The target is a DUF4258 domain-containing protein from Planctomycetota.

Target sequence: MAVDILQRIRGCIEDHAYALSEHAYDEMDADSLDVLDVESAVLTGKVDRQMTDDPRGIRYVVIGTACDLTTQVGVVVRFVEGDQLLVITVYEIE

Starting nanobody, numbered sequentially along the chain: QVQLQESGGGLVQAGGSLRLSCVASGRTDDIFLDVWFRQAPGKERKFVAAILGERTRYAESVKGRFTISRDNAKNTVHLQMNSLKPEDTAVYYCHSASSSGGEGYWGKGTQVTVSS

The two are predicted to dock like this:
């Protein structure tokens, strides 16, 4: 049924209609991930869950792999004004 | 069904250059993660370089020497390898994955041998 949120998230990645927060960049540095690994995780992954407890909007957790095809990566995103995506947090799993 | 074919491998002396190509057929999605891996004898397959859209990433051991690029008109991904060293000797594989999900697709590999 209805809206495929993953397809919408991937559309933002494809169109470069997204930004990473400063927190996301800090987490990426700590885990030795870069922007390509974030894009890889969204392209290869699945929506693991959504969180509705934030008045700024629904947050989606996408779990996929880094570009090395083995490192599991979680990406937390939210849609913002202008049909753009904000990447809030990026983390390596395990 | 996507099929990948590598070419451009061969024997080259250290300090030389080679250009690998990976031609894809059967692609139906707009965006692909394309990755080069290599496997030396008796070792595990290792990441070399990746390209997704305009973004690229390289293994530390090849930064500054290798360049990955994509020619969308020809559905081809290239790996330009300069300043080759004997430790670059391996079978080089391309891998392509898309937004359709799944494991992606592997080529059969092309041998690169760098003599000292």
């Amino acid at each position: 049924m209805a809206v495929d949120i993953l397809q919408r998230i991937r559309g933002c990645i494809e169109d470069h209609a997204y930004a990473l927060s400063e927190h996301a960049y800090d987490e990426m540095d700590a885990d030795s991930l870069d922007v390509l690994d974030v894009e890889s995780a969204v392209l290869t992954g699945k929506v693991d869950r959504q969180m509705t407890d934030d008045p700024r909007g629904i947050r989606y957790v996408v779990i996929g792999t880094a570009c090395d095809l083995t490192t599991q990566v979680g990406v937390v995103v939210r849609f913002v004004e202008g049909d753009q995506l904000l990447v809030i947090t990026v983390y390596e799993i395990e | 069904q996507v099929q990948l074919q590598e070419s451009g491998g061969g024997l080259v002396q250290a300090g030389g250059s080679l250009r690998l190509s990976c031609v894809a057929s059967g692609r139906t999605d707009d965006i692909f993660l394309d990755v080069w891996f290599r496997q030396a004898p008796g070792k595990e397959r290792k990441f070399v370089a990746a390209i997704l859209g305009e973004r690229t990433r390289y293994a530390e051991s090849v930064k500054g020497r290798f360049t990955i690029s994509r020619d969308n008109a020809k559905n081809t991904v290239h790996l330009q390898m300069n300043s080759l060293k004997p430790e670059d000797t391996a079978v080089y594989y391309c891998h392509s994955a898309s937004s359709s999900g799944g494991e992606g697709y592997w080529g059969k590999g092309t041998q690169v041998t760098v003599s000292s």

All structures and binding effects here are predictions from modelled interfaces, not measurements.

## Mutant 1: T56M

The starting nanobody serves as the first parent, the design to beat. Its CDR2 residue T56 only grazes target L36. What does T56M do?

Result: The swap is predicted to be neutral and is not kept. Methionine also just grazes L36, so its extra length seems to add little.

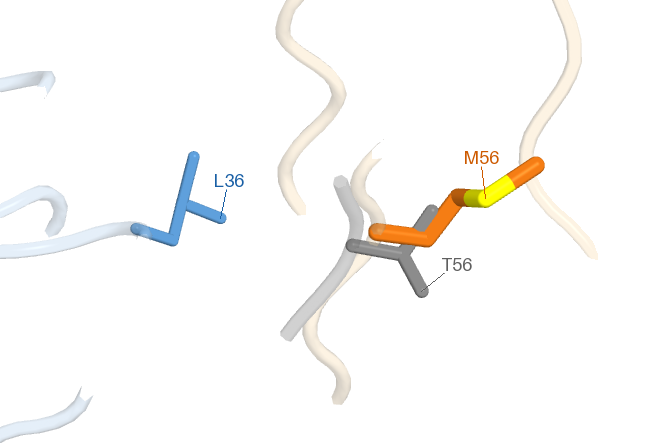
T56M near target L36, with the old side chain gray, the new one orange and the target blue. Here and below, any dashes link polar atoms that lie close in one sampled model; only those that persist from model to model count as bonds in the text.

## Mutant 2: S99G

In CDR3, S99 rests against target R10 and makes a backbone hydrogen bond with it. How does S99G fare?

Result: It matches the parent in silico and is set aside. The packing goes but the hydrogen bond survives, suggesting that the serine side chain matters little in this parent.

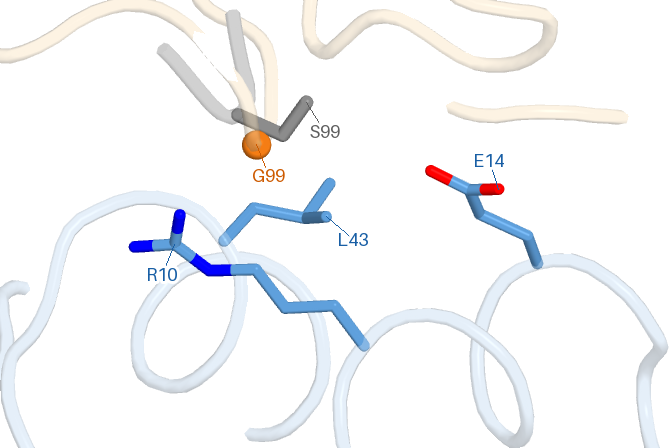
S99G beside target R10, E14 and L43.

## Mutant 3: L33S and R57I

Binder L33 (CDR1) and R57 (CDR2) both touch target C67, and R57 forms a salt bridge with target D37. What happens with L33S plus R57I?

Result: The pair is predicted to diminish binding sharply, and no reliable complex emerges. Lost packing, lost charge or both could be responsible.

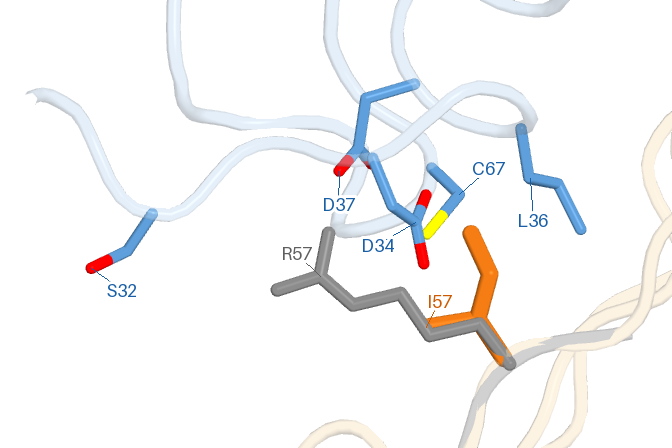
R57I, overlaid on the parent's pose, with target S32, D34, L36, D37 and C67.

## Mutant 4: L33Y and R55A

In CDR2, R55 hydrogen-bonds to target Y18, lies against V35 and L36, and forms a salt bridge with E39. Binder L33 touches target C67. What do L33Y and R55A do together?

Result: This mutant greatly underperforms in silico and cannot be placed with confidence. Alanine cannot replace arginine's polar bonds, and tyrosine may crowd position 33, but neither effect is isolated.

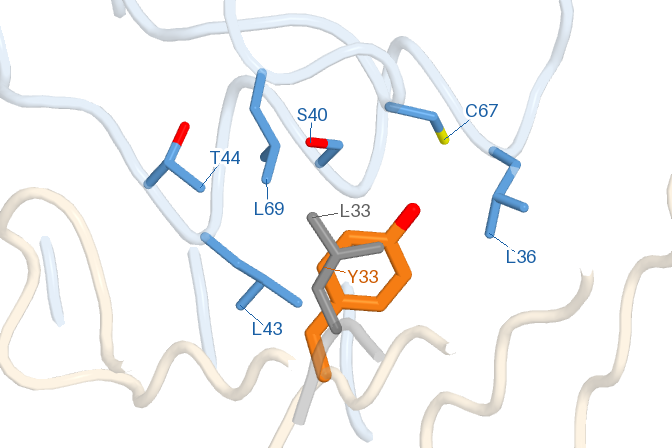
L33Y among target L36, S40, L43, T44, C67 and L69.

## Mutant 5: L33A and S98L

L33A shortens the binder residue touching target C67, while S98L enlarges a CDR3 residue that brushes target L43. What is the net effect?

Result: The combination is expected to hurt badly, and its binding mode is uncertain. It is tempting to blame the loss of L33, but the partner swap could also be at fault.

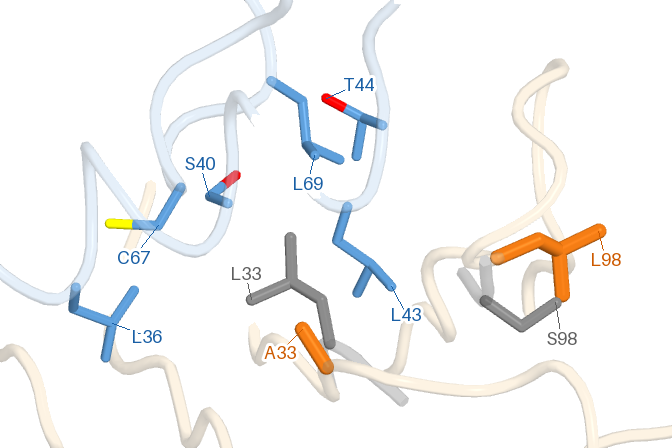
L33A and S98L, overlaid on the parent's pose, near target L36, S40, L43, T44, C67 and L69.

## Mutant 6: R57I

Binder R57 pairs with target D37 and touches C67. What does R57I do alone?

Result: It is predicted to be strongly deleterious, leaving no dependable pose. A short, branched hydrocarbon cannot pair with aspartate, which is the likely cause. This swap could by itself account for mutant 3.

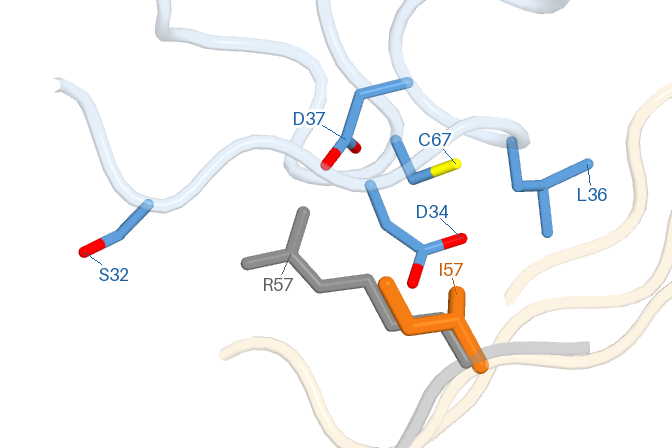
R57I facing target S32, D34, L36, D37 and C67.

## Mutant 7: L33M and L52A

Binder L33 touches target C67, and L52 in CDR2 lies against target E39 and L43. How do L33M and L52A compare with the parent?

Result: The mutant far outperforms it in silico and becomes the new parent. M33 settles against target L36 and S40, while A52 only skims L36 and E39. Binder F32 gains contacts with target I13, E14 and E39, although binder I31 leaves E14 and R57 leaves C67. A flexible methionine and a smaller neighbour may together let CDR1 sit closer to the target's helices.

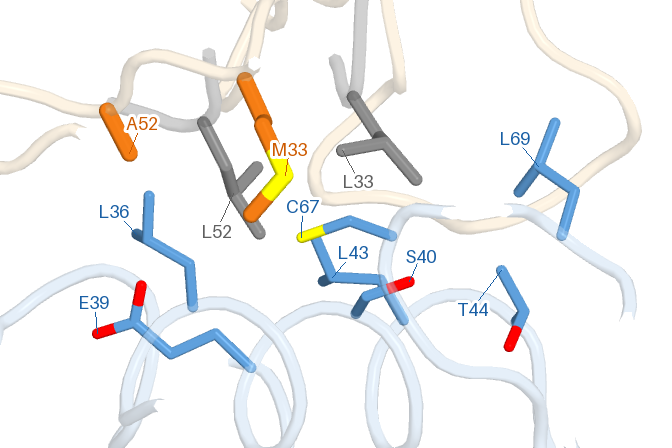
L33M and L52A with target L36, E39, S40, L43, T44, C67 and L69.

## Mutant 8: M33L

Binder M33 now touches target L36 and S40. What if M33L restores leucine while A52 stays?

Result: The reversal is predicted to diminish binding greatly, with no trustworthy pose. L52A alone therefore does not explain the previous gain. Methionine matters in this setting, though whether it needs A52 remains open.

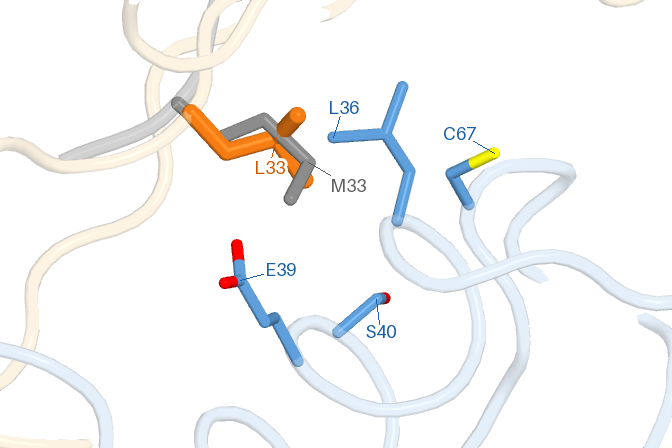
M33L near target L36, E39, S40 and C67.

## Mutant 9: S99R

In the current parent, S99 touches target E14 and hydrogen-bonds to it. How does S99R fare beside this acidic residue?

Result: It underperforms by a wide margin in silico. Arginine forms no salt bridge and scarcely reaches E14 or L43. Binder F32 loses target I13 and E14, and binder S100 loses its backbone hydrogen bond to target R10, suggesting that the bulk displaces both loops.

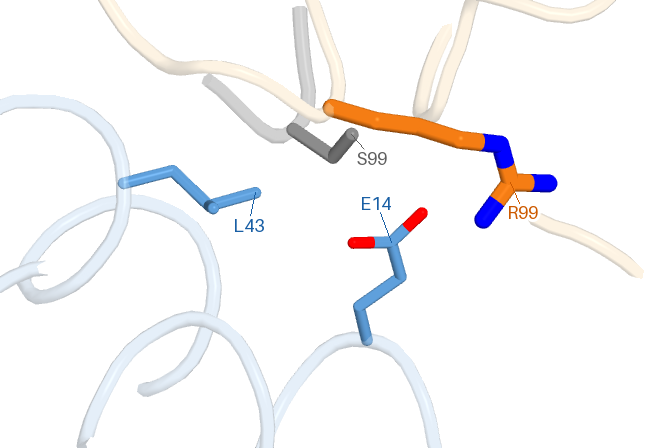
S99R beside target E14 and L43.

## Mutant 10: R57N and S99W

Binder R57 now pairs with target D37, touches D34 and hydrogen-bonds to the backbone of S32. Binder S99 bonds to target E14. What follows from R57N plus S99W?

Result: The pair is expected to hurt considerably. N57 retains only the D34 contact. W99 lies against target E14 and L43, but binder F32 and S100 lose the same contacts as with S99R. Both lost charge and added bulk may contribute.

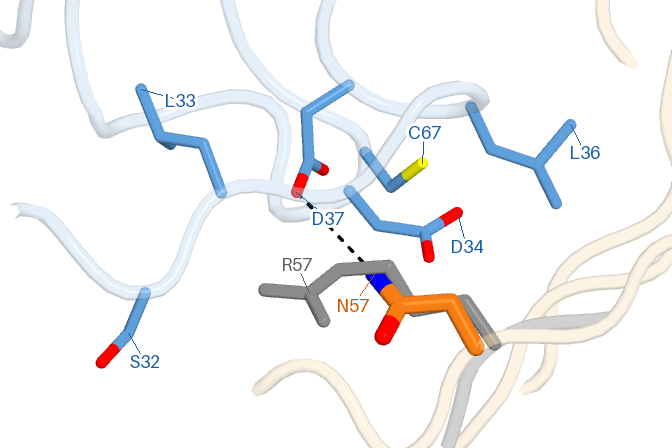
R57N with target S32, L33, D34, L36, D37 and C67.

## Mutant 11: F32Y

In CDR1, F32 nestles among target I13, E14, E39 and L43. What does adding a hydroxyl through F32Y do?

Result: The swap is predicted to boost binding and is carried forward. Tyrosine keeps those contacts, adds target H16, and hydrogen-bonds to E39 and the backbone of I13. The gain probably comes from finding polar partners without giving up aromatic packing.

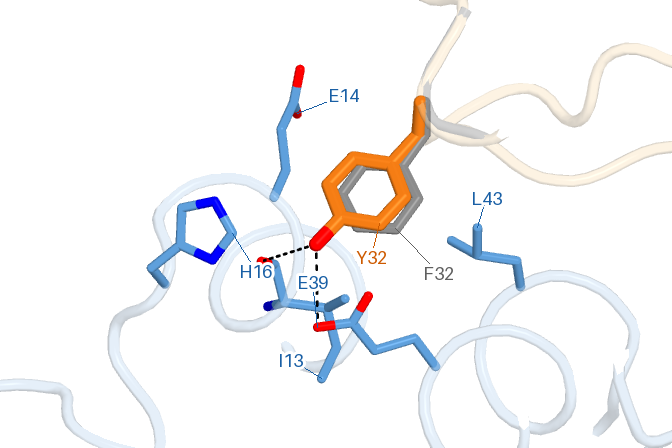
F32Y among target I13, E14, H16, E39 and L43.

## Mutant 12: R57K

Binder R57 engages target D34, D37 and the S32 backbone. How does R57K compare?

Result: It is predicted to be neutral, and the parent keeps arginine. Lysine loses the bond to S32 but preserves the D34 contact and the D37 salt bridge. Set beside R57I, this points to positive charge as the main requirement.

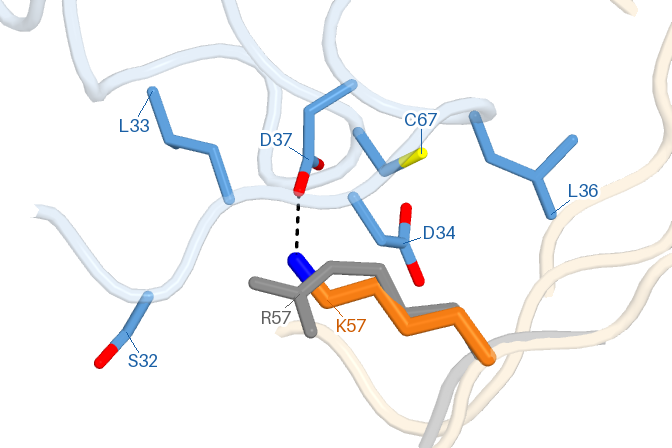
R57K with target S32, L33, D34, L36, D37 and C67.

## Mutant 13: M33L and G101Y

Binder M33 rests on target L36 and S40, while G101 in CDR3 lightly brushes target R10 and L43. What do M33L and G101Y do?

Result: They are predicted to be highly deleterious, and the modelled placement is unreliable. M33L behaves similarly alone in mutant 8, so little can be inferred about the tyrosine.

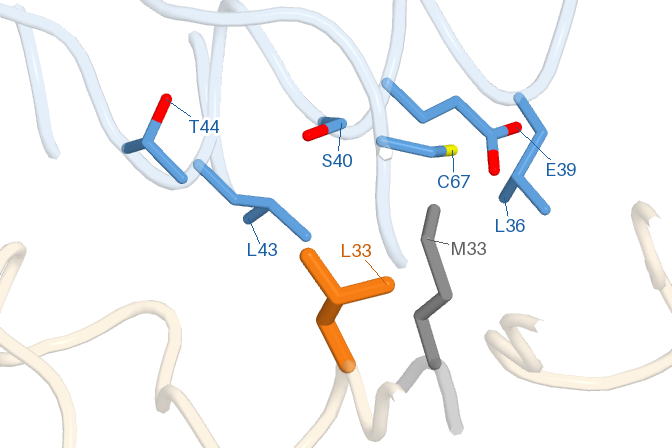
M33L near target L36, E39, S40, L43, T44 and C67.

## Mutant 14: G101L

Binder G101 makes only glancing contact with target R10 and L43. What happens with G101L?

Result: The mutant markedly underperforms in silico. Leucine finds no lasting partner, binder Y32 and S100 lose their hydrogen bonds to target I13 and R10, and M33 leaves target L36. Glycine may permit a loop shape or close approach that leucine prevents.

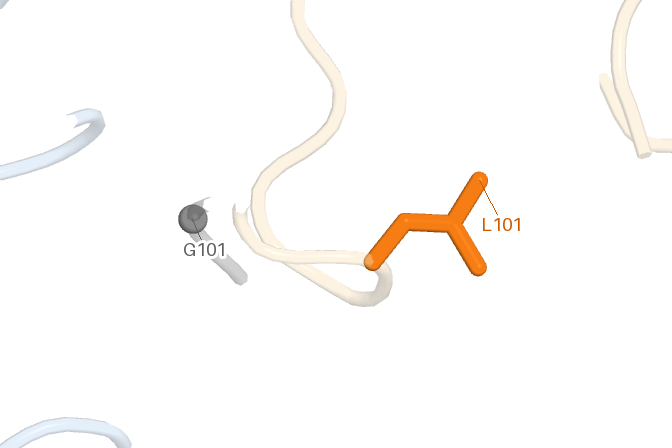
G101L, with the parent overlaid on the mutant's pose and no target residue near enough to draw.

## Mutant 15: I51D

In CDR2, I51 hardly contacts target L36. What is the effect of I51D?

Result: It is expected to hurt severely, and no convincing complex forms. Target contacts do not explain this. The isoleucine may support the nanobody's own core, where a charge would be costly.

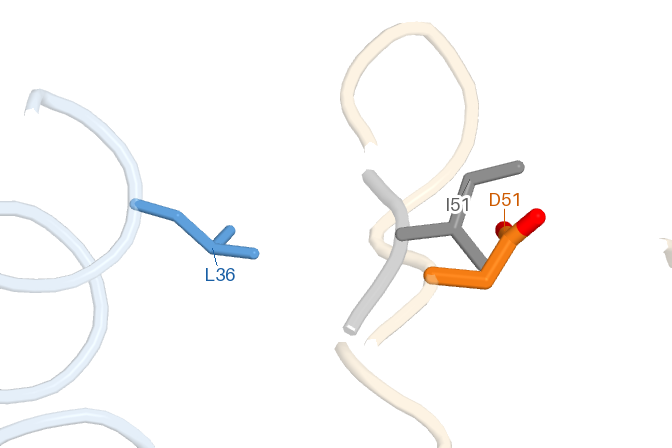
I51D near target L36.

## Mutant 16: A52L and R55S

Binder A52 skims target L36 and E39, while R55 touches target V35 and L36 and pairs with E39. How does A52L plus R55S fare?

Result: The pair is predicted to diminish binding steeply, leaving the pose unresolved. Serine cannot form the salt bridge, and leucine, tolerated in the starting design, might crowd binder M33. Their contributions cannot be separated.

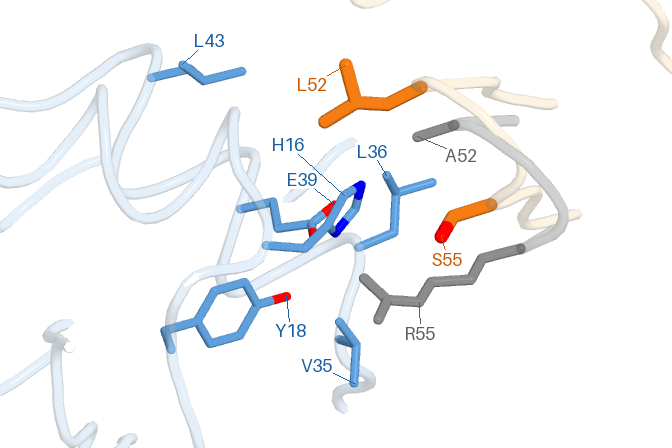
A52L and R55S with target H16, Y18, V35, L36, E39 and L43.

## Mutant 17: Y32K

Binder Y32 touches target I13, E14, H16, E39 and L43, hydrogen-bonding to I13 and E39. With glutamates nearby, what does Y32K do?

Result: It is predicted to be strongly deleterious. Lysine forms a salt bridge with E14 and still touches L43, but loses I13, H16 and E39, while binder S99 lets go of E14. The charge pair apparently cannot replace the ring and its hydroxyl.

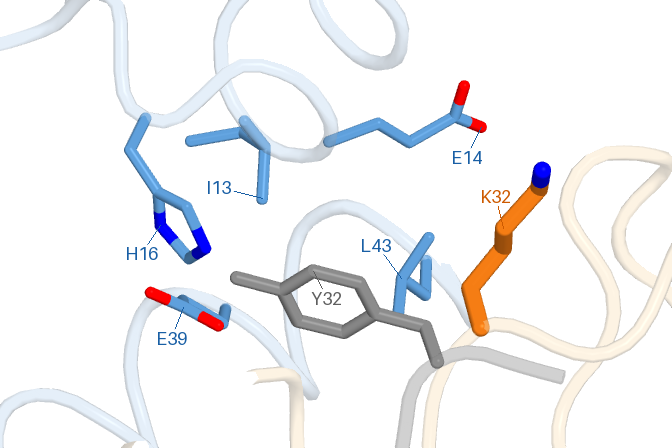
Y32K among target I13, E14, H16, E39 and L43.

## Mutant 18: M33I

Binder M33 lies against target L36 and S40. How does another hydrophobic residue fare in M33I?

Result: Isoleucine substantially underperforms in silico. It keeps S40 but trades L36 for target E39 and L43. Binder R57 loses its bond to target S32 while gaining a salt bridge with D34. Shape seems to matter, with unbranched methionine fitting this parent better.

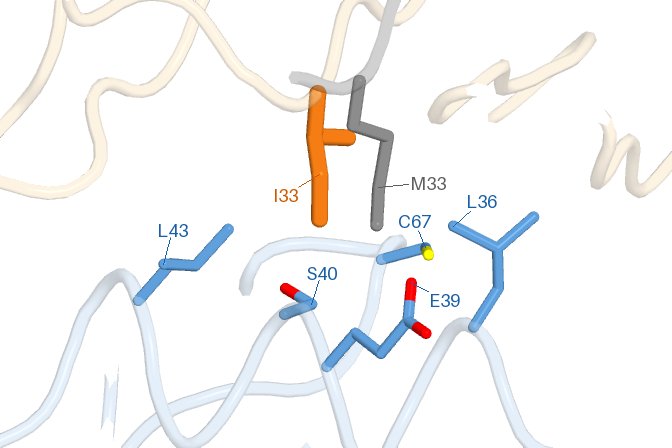
M33I near target L36, E39, S40, L43 and C67.

## Mutant 19: A97L and S98K

In CDR3, A97 and S98 each just graze target L43. What do A97L and S98K do together?

Result: The pair is expected to help, and both swaps are kept. L97 reaches target T44, while K98 still only grazes L43. The added packing is a plausible cause, but lysine's charge could also suit this acidic target, and neither swap is tested alone.

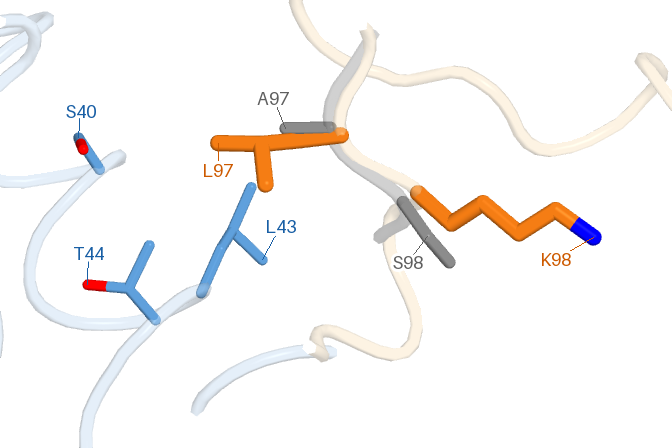
A97L and S98K beside target S40, L43 and T44.

## The final design

Mutant 19 is the best design overall. It carries F32Y, L33M, L52A, A97L and S98K, far outperforms the starting nanobody in silico, and has a confidently modelled interface.

Final sequence: QVQLQESGGGLVQAGGSLRLSCVASGRTDDIYMDVWFRQAPGKERKFVAAIAGERTRYAESVKGRFTISRDNAKNTVHLQMNSLKPEDTAVYYCHSLKSSGGEGYWGKGTQVTVSS

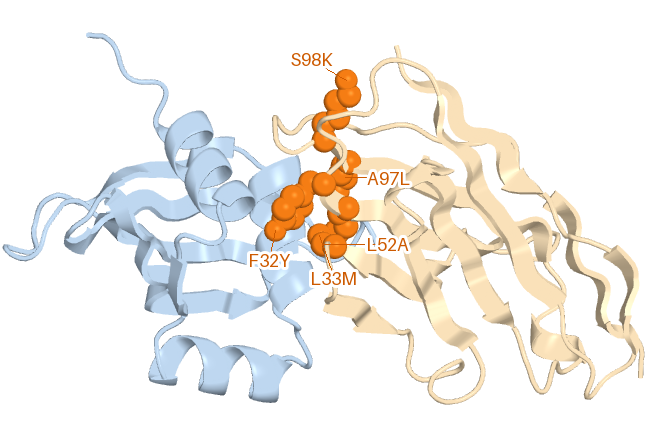
The final complex, with the target pale blue, the binder pale orange and side chains that differ from the start as orange spheres.

## What this target wants

In CDR1, the predictions favor tyrosine at 32, which packs between the target's helices and hydrogen-bonds to I13 and E39. They also favor methionine at 33 against target L36 and S40, accompanied by alanine at binder position 52.

In CDR2, they favor arginine or lysine at 57 for target D37. Binder R55, which bonds to target Y18 and E39, looks worth keeping, although it is never changed alone.

In CDR3, they favor a small residue at 99, glycine at 101, and L97 with K98. Framework residues F37, F47, H95 and W106 cover the target loop from C67 to L69, but their importance is untested.

The predictions argue against leucine or isoleucine at 33 once A52 is present, lysine at 32, aspartate at 51, an uncharged residue at 57, and bulk at 99 or 101. A nearby glutamate is not reason enough to add a positive charge, and a residue with little target contact is not necessarily free to change.